Target, bacterial large ribosomal subunit protein uL29: MKAAELRDMDLEGLSQTVRDLEEELFKLRLQNVTHQLESPIIIRKLRRDLARCRTILRERESNG

Starting antibody Fv, with heavy and light chains each numbered sequentially: VH: QVQLQESGPGLVKPSETLSLTCAVSGYSISSLFYWGWIRQPPGKGLEWIGSIYLYGSTDYNPSLKSRVTISVDTSKNQFSLKLSSVTAADTAVYYCAGRELGHRQNYNWGQGTLVTVSS VL: QSVLTQPPSVSAAPGQKVTISCSGSSSNIGRYGFSWYQQLPGTAPKKLIYDSSNRASGIPDRFSGSKSGTSATLGITGLQTGDEADYYCGTEDINRRLVFGGGTKLEIK

All structures here, and every gain, loss or tie reported for them, are computed estimates rather than measurements.

## Trial 1

Heavy G102L + light R96Y scores far below the starting design. Heavy G102, in CDR-H3, starts with a backbone hydrogen bond to target T17, while light R96, in CDR-L3, only grazes target D20 and E23. The variant cannot be placed reliably on the target, so its contacts are unknown. Glycine lets a backbone approach a helix closely, and leucine may obstruct that approach, though the loss of arginine near two acidic residues could also matter. The starting design remains the current lead.

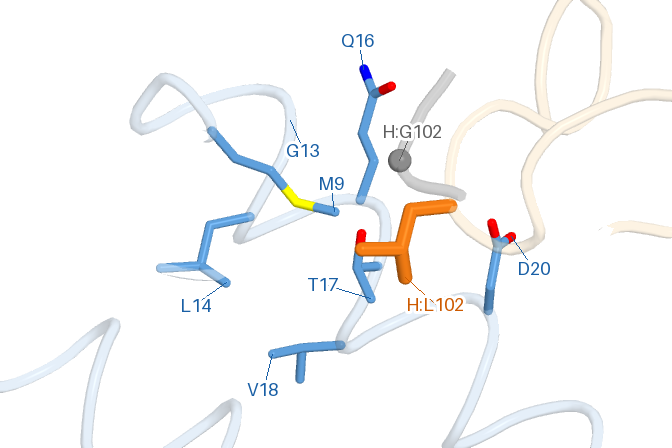
Heavy G102L laid onto the earlier design's pose near target Q16, T17 and D20, with the old side chain in gray, the new one in orange and target residues in blue. Each close-up shows one of several predicted models, with close polar atoms joined by dashes; the description keeps to bonds found in a majority of the models.

## Trial 2

With heavy H103R + N106S, the score is essentially unchanged. Heavy 103 brushes target Q16 as either histidine or arginine, and heavy 106 makes no lasting contact as either asparagine or serine. These CDR-H3 side chains appear to contribute little to the interface. Neither mutation is kept.

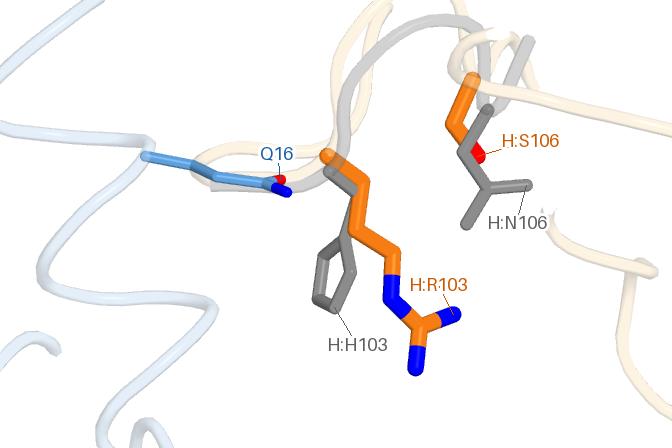
Heavy H103R + N106S, shown with target Q16.

## Trial 3

The modelled interface improves with heavy Y53F + H103Q. In CDR-H2, heavy Y53 only skims target E24 and K27, whereas F53 rests against L21, E24 and L46. Heavy Q103 gives up the histidine's faint contact with Q16. The antibody also repositions, adding hydrogen bonds from heavy Y34 to target E24 and from the heavy L101 backbone to T17, and bringing heavy L54 against L46.

Removing the hydroxyl plausibly lets the ring settle against the target's leucines without burying a polar group. The contacts point to Y53F, but the two mutations are not tested separately. Both enter the current lead.

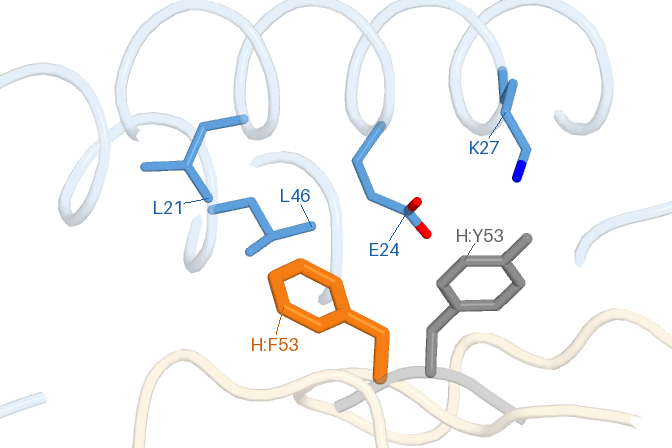
Heavy Y53F beside target L21, E24, K27 and L46.

## Trial 4

Heavy S31N + F53Y is inferior to the current lead by the score. Heavy N31, in CDR-H1, preserves the serine's hydrogen bond to target E5. The restored Y53, however, leaves L21 and L46 and returns to glancing contact with E24 and K27. As the antibody moves, heavy L54 loses target L46 and heavy L101 loses its backbone bond to T17. This reversal supports the idea that the hydroxyl is unfavorable here, although S31N may contribute. Both mutations are dropped.

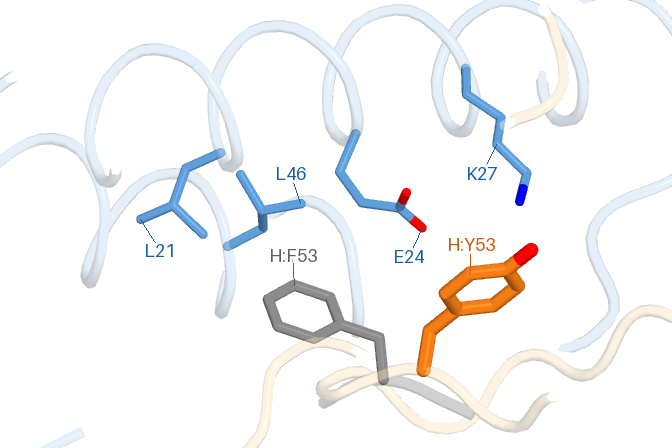
Heavy F53Y with target L21, E24, K27 and L46.

## Trial 5

Heavy L101P + light Y32L is predicted to bind more weakly than the current lead. Heavy L101 lies against target T17, D20 and L21 and hydrogen-bonds to T17 through its backbone. P101 instead touches M1 and M9, in the target's loop regions. Proline restricts the backbone and has no amide hydrogen, which may explain why this part of CDR-H3 loses its hold on the helix.

In CDR-L1, light L32 loses the tyrosine's marginal contact with target E23. The binding position changes too, breaking the hydrogen bonds from heavy S31 to target E5 and heavy Y34 to E24. The current lead stands.

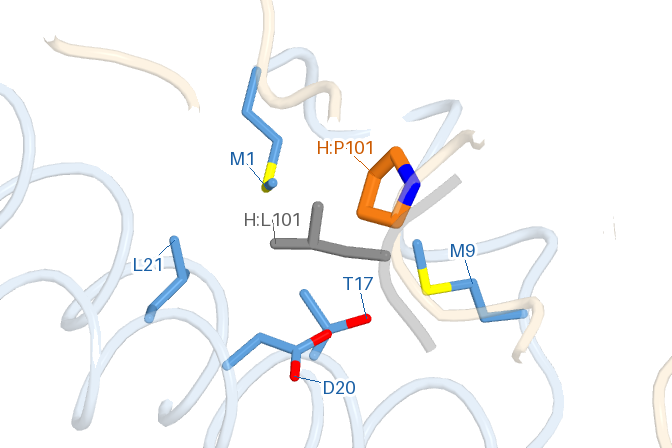
Heavy L101P among target M1, M9, T17, D20 and L21.

## Trial 6

The modelled interface deteriorates sharply with heavy Y55F + G102S. In the current lead, heavy Y55 of CDR-H2 lies along target I42, K45, L46 and D49 and hydrogen-bonds to D49. Heavy G102 sits lightly against G13, Q16, T17 and D20. No dependable arrangement emerges for the variant. Phenylalanine lacks the hydroxyl suited to D49, and even serine may crowd the space at heavy 102, so either mutation could be responsible. Neither is retained.

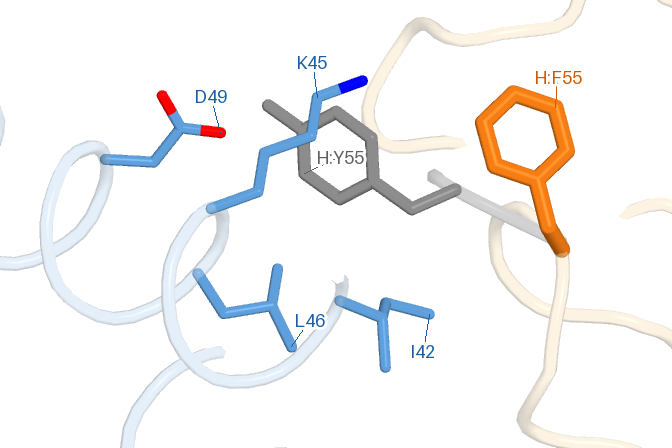
Heavy Y55F near target I42, K45, L46 and D49.

## Trial 7

Heavy S31Y + F53H scores below the current lead. Heavy Y31 leans against target E5 without the serine's hydrogen bond. Heavy H53 forms a hydrogen bond to K27 but gives up the phenylalanine's packing with L21, E24 and L46. Heavy Y34 also loses its bond to target E24, and heavy L54 parts from L46.

Like tyrosine, histidine puts a more polar ring at heavy 53 and leaves the leucines. Hydrophobic contact seems more useful here than the new hydrogen bond, though S31Y complicates the comparison. The pair is discarded.

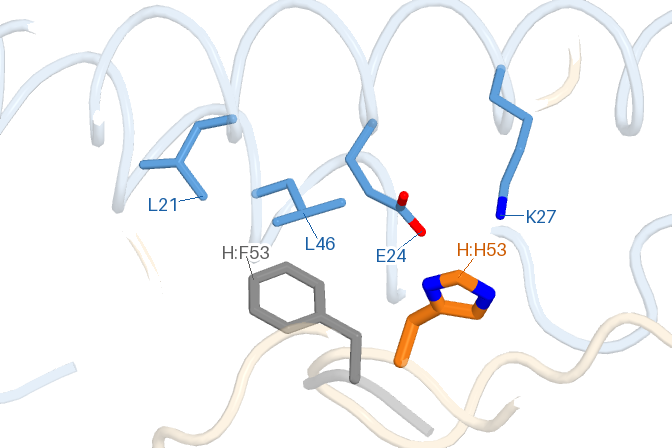
Heavy F53H alongside target L21, E24, K27 and L46.

## Trial 8

Heavy Y34V is predicted to bind more tightly than the current lead. This CDR-H1 tyrosine hydrogen-bonds to target E24, while the valine has no persistent target contact, so the benefit appears to be indirect. The antibody reseats itself: heavy F33 now presses against target D20 and E24, and heavy Y55 gains a backbone hydrogen bond to E24. In exchange, heavy S31 loses target E5, heavy L32 loses M1 and heavy F53 loses L21.

The smaller side chain probably makes room for its neighbors to approach E24. A residue can thus form a hydrogen bond and still be worth replacing. Y34V joins the current lead.

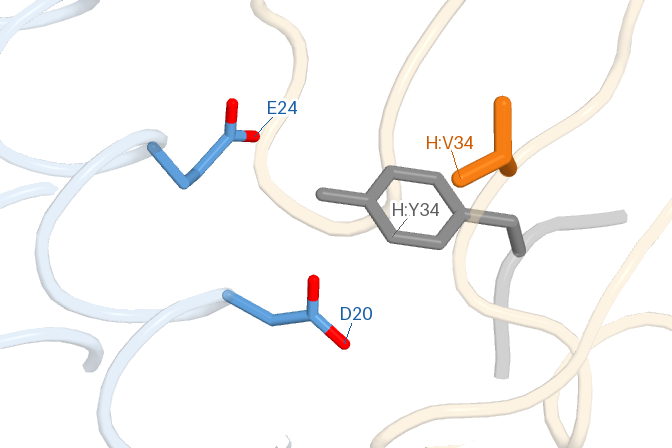
Heavy Y34V with target D20 and E24.

## Trial 9

By the score, heavy Y55F + R99Q is markedly inferior to the current lead. Heavy F55 keeps most of the tyrosine's packing, including target L21, I42 and L46, but loses the hydrogen bond to D49 and the backbone bond to E24. In CDR-H3, neutral Q99 loses the arginine's salt bridge to target D20.

Nearby, heavy G56, S57 and D59 let go of target E24, L28 and K27, respectively. A new salt bridge from light R96 to target D20 does not make up the difference. Hydrophobic packing seems insufficient without the polar anchors, although their individual importance is unresolved. Both mutations are rejected.

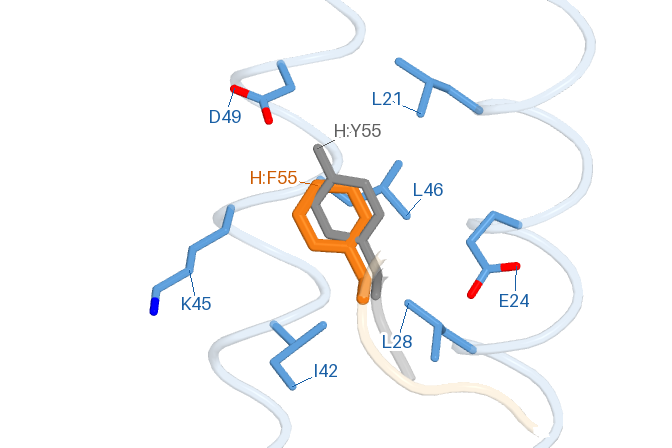
Heavy Y55F surrounded by target L21, E24, L28, I42, K45, L46 and D49.

## Trial 10

Heavy L54V scores well below the current lead. The CDR-H2 leucine has only a slight contact with target E24, and the valine has no consistent one, which hardly explains so large a drop. The wider interface does rearrange. Heavy L32 regains target M1 and heavy F53 regains L21, while heavy F33 leaves D20 and E24 and heavy Y55 loses its backbone bond to E24.

Much of the change brought by Y34V is therefore undone. Valine branches closer to the backbone than leucine and may alter how the loop sits. Heavy L54 stays.

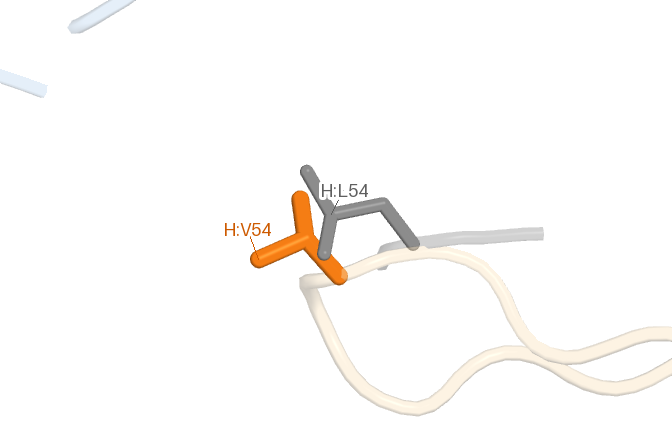
Heavy L54V, with no target residue close enough to be drawn.

## Trial 11

Heavy F53K + G102H is predicted to bind much more weakly than the current lead. Heavy F53 rests on target E24, but K53 only grazes it and forms no salt bridge despite the opposite charges. Heavy H102 loses the glycine's backbone hydrogen bond to target D20 and contacts M9 and G13 instead.

Heavy F33 also loses target D20 and E24, and heavy D59 loses its salt bridge to K27. A flexible, charged side chain at heavy 53 and added bulk at heavy 102 could each disturb the fit. The current lead is unchanged.

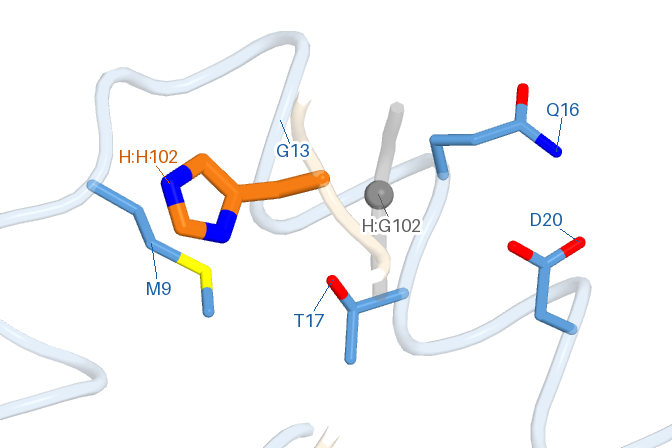
Heavy G102H next to target M9, G13, Q16, T17 and D20.

## Trial 12

With heavy D59T + light Y32S, the modelled interface deteriorates. Heavy T59, in CDR-H2, still reaches target K27, but a hydrogen bond replaces the aspartate's salt bridge. Light S32 loses the tyrosine's hydrogen bond to target E23, presumably because it is too short. Heavy R104 and light D51 also lose their bonds to target Q16. Both substitutes are polar, yet one lacks the original charge and the other the original reach. Neither is carried forward.

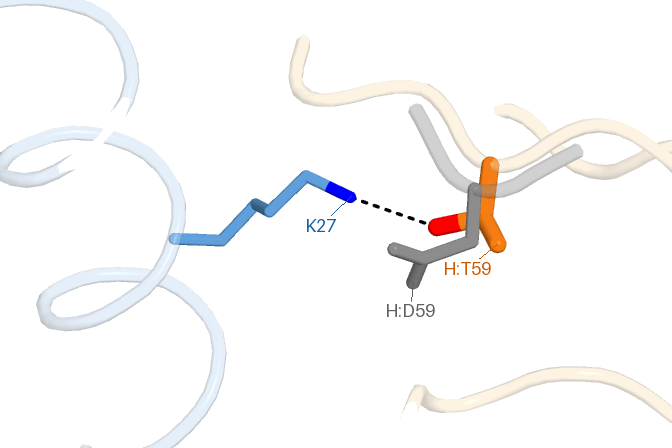
Heavy D59T and target K27.

## Trial 13

Heavy L101N + G102N falls far below the current lead in score. Heavy N101 makes only tenuous contacts where the leucine sat against target T17, D20 and L21. Heavy N102 trades the backbone bond to D20 for contact with M9 and G13, just as histidine does.

Further along CDR-H3, heavy R104 loses its backbone bond to target Q16 and its salt bridges to D20 and E23. Light N95 and R96 gain polar contacts with target K27 and E23, respectively, without compensating. The leucine–glycine pair probably positions the rest of the loop, and it is left in place.

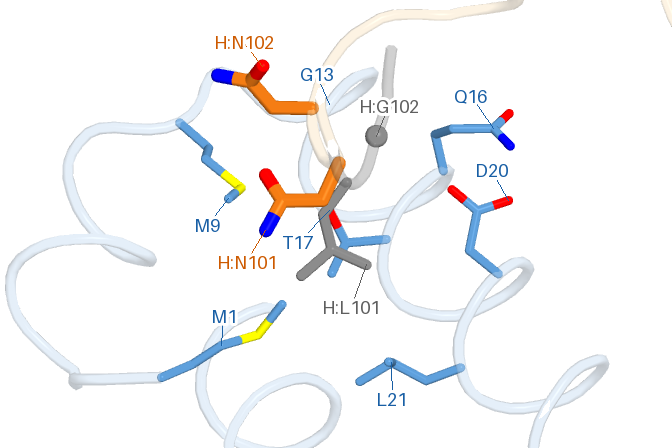
Heavy L101N + G102N near target M1, M9, G13, Q16, T17, D20 and L21.

## Trial 14

Heavy W35K + S57T is superior to the current lead by the score. In CDR-H2, heavy T57 keeps the serine's backbone and side-chain hydrogen bonds to target E24 and extends its packing from L28 to E24 and K27. Threonine suits such a spot because it retains the hydroxyl and adds a methyl group. Heavy L54 also gains a backbone bond to target E24.

Light R96 loses a salt bridge to target E24 and ends up near the similarly charged K27. Heavy 35, in CDR-H1, has no sustained target contact as either residue, so the contacts do not explain its role. S57T offers the clearer rationale but is not tested alone. Both mutations enter the current lead.

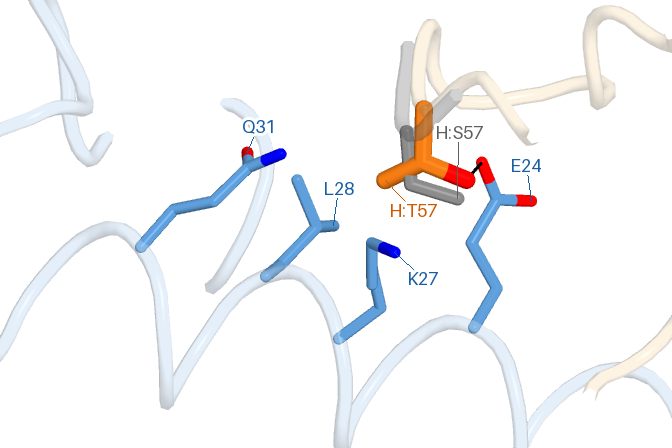
Heavy S57T beside target E24, K27, L28 and Q31.

## Trial 15

Heavy D59S + G102Q is predicted to bind far more weakly than the current lead. Heavy S59 loses the salt bridge to target K27 and makes no stable replacement. Heavy Q102 loses the glycine's backbone bonds to T17 and D20 and, like histidine and asparagine, meets M9 and G13. Light R96 gains salt bridges to target D20 and E23, but these do not offset what are probably losses of anchoring in both CDR-H2 and CDR-H3. Neither mutation is kept.

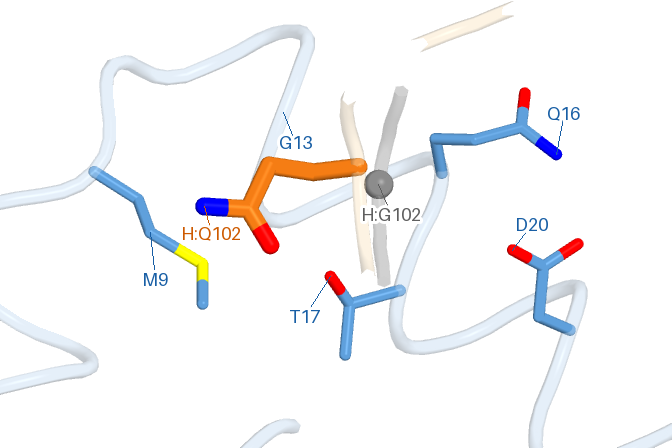
Heavy G102Q with target M9, G13, Q16, T17 and D20.

## Final design

The best design overall is the one from trial 14, carrying heavy Y34V + W35K + Y53F + S57T + H103Q and an unchanged light chain. It scores far above the starting design, and its interface is predicted with confidence.

Final sequence: VH: QVQLQESGPGLVKPSETLSLTCAVSGYSISSLFVKGWIRQPPGKGLEWIGSIFLYGTTDYNPSLKSRVTISVDTSKNQFSLKLSSVTAADTAVYYCAGRELGQRQNYNWGQGTLVTVSS VL: QSVLTQPPSVSAAPGQKVTISCSGSSSNIGRYGFSWYQQLPGTAPKKLIYDSSNRASGIPDRFSGSKSGTSATLGITGLQTGDEADYYCGTEDINRRLVFGGGTKLEIK

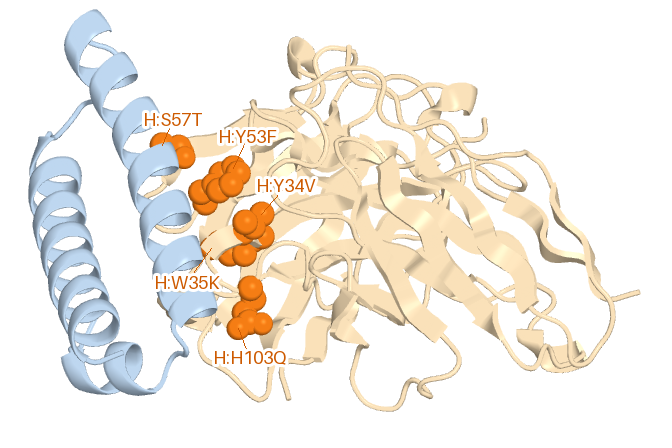
The whole final complex, with the target in pale blue, the binder in pale orange and side chains that differ from the start as orange spheres.

## What the target wants

The predictions favor a binder that follows the target helix from Q16 to L28 and reaches across to I42, K45, L46 and D49. Target E24 is the focus of CDR-H2, taking backbone hydrogen bonds from heavy L54, Y55, G56 and T57, as well as a bond from the threonine hydroxyl. Heavy F33 lies over target D20 and E24. This arrangement is favored by a smaller residue at heavy 34, valine rather than tyrosine, and by leucine rather than valine at heavy 54.

The two neighboring rings in CDR-H2 appear to need different chemistry. Heavy 53 does best as nonpolar phenylalanine. Heavy 55 does best as tyrosine, which covers target L21, I42 and L46 while hydrogen-bonding to D49.

The predictions also favor keeping the charged and polar partners: heavy R99 for target D20, heavy R104 for D20 and E23, heavy D59 for K27, and light Y32 for E23. In CDR-H3, they favor leucine at heavy 101 and glycine at heavy 102, whose backbone bonds to target T17 and D20. Heavy 103 and 106 appear more tolerant.

The changes to avoid are any side chain at heavy 102, proline or asparagine at heavy 101, a polar residue at heavy 53, loss of the heavy Y55 hydroxyl, and loss of charge at heavy 59 or 99. Each of these is tested only alongside another mutation, so the individual preferences are inferred, while those at heavy 34 and 54 rest on single mutations.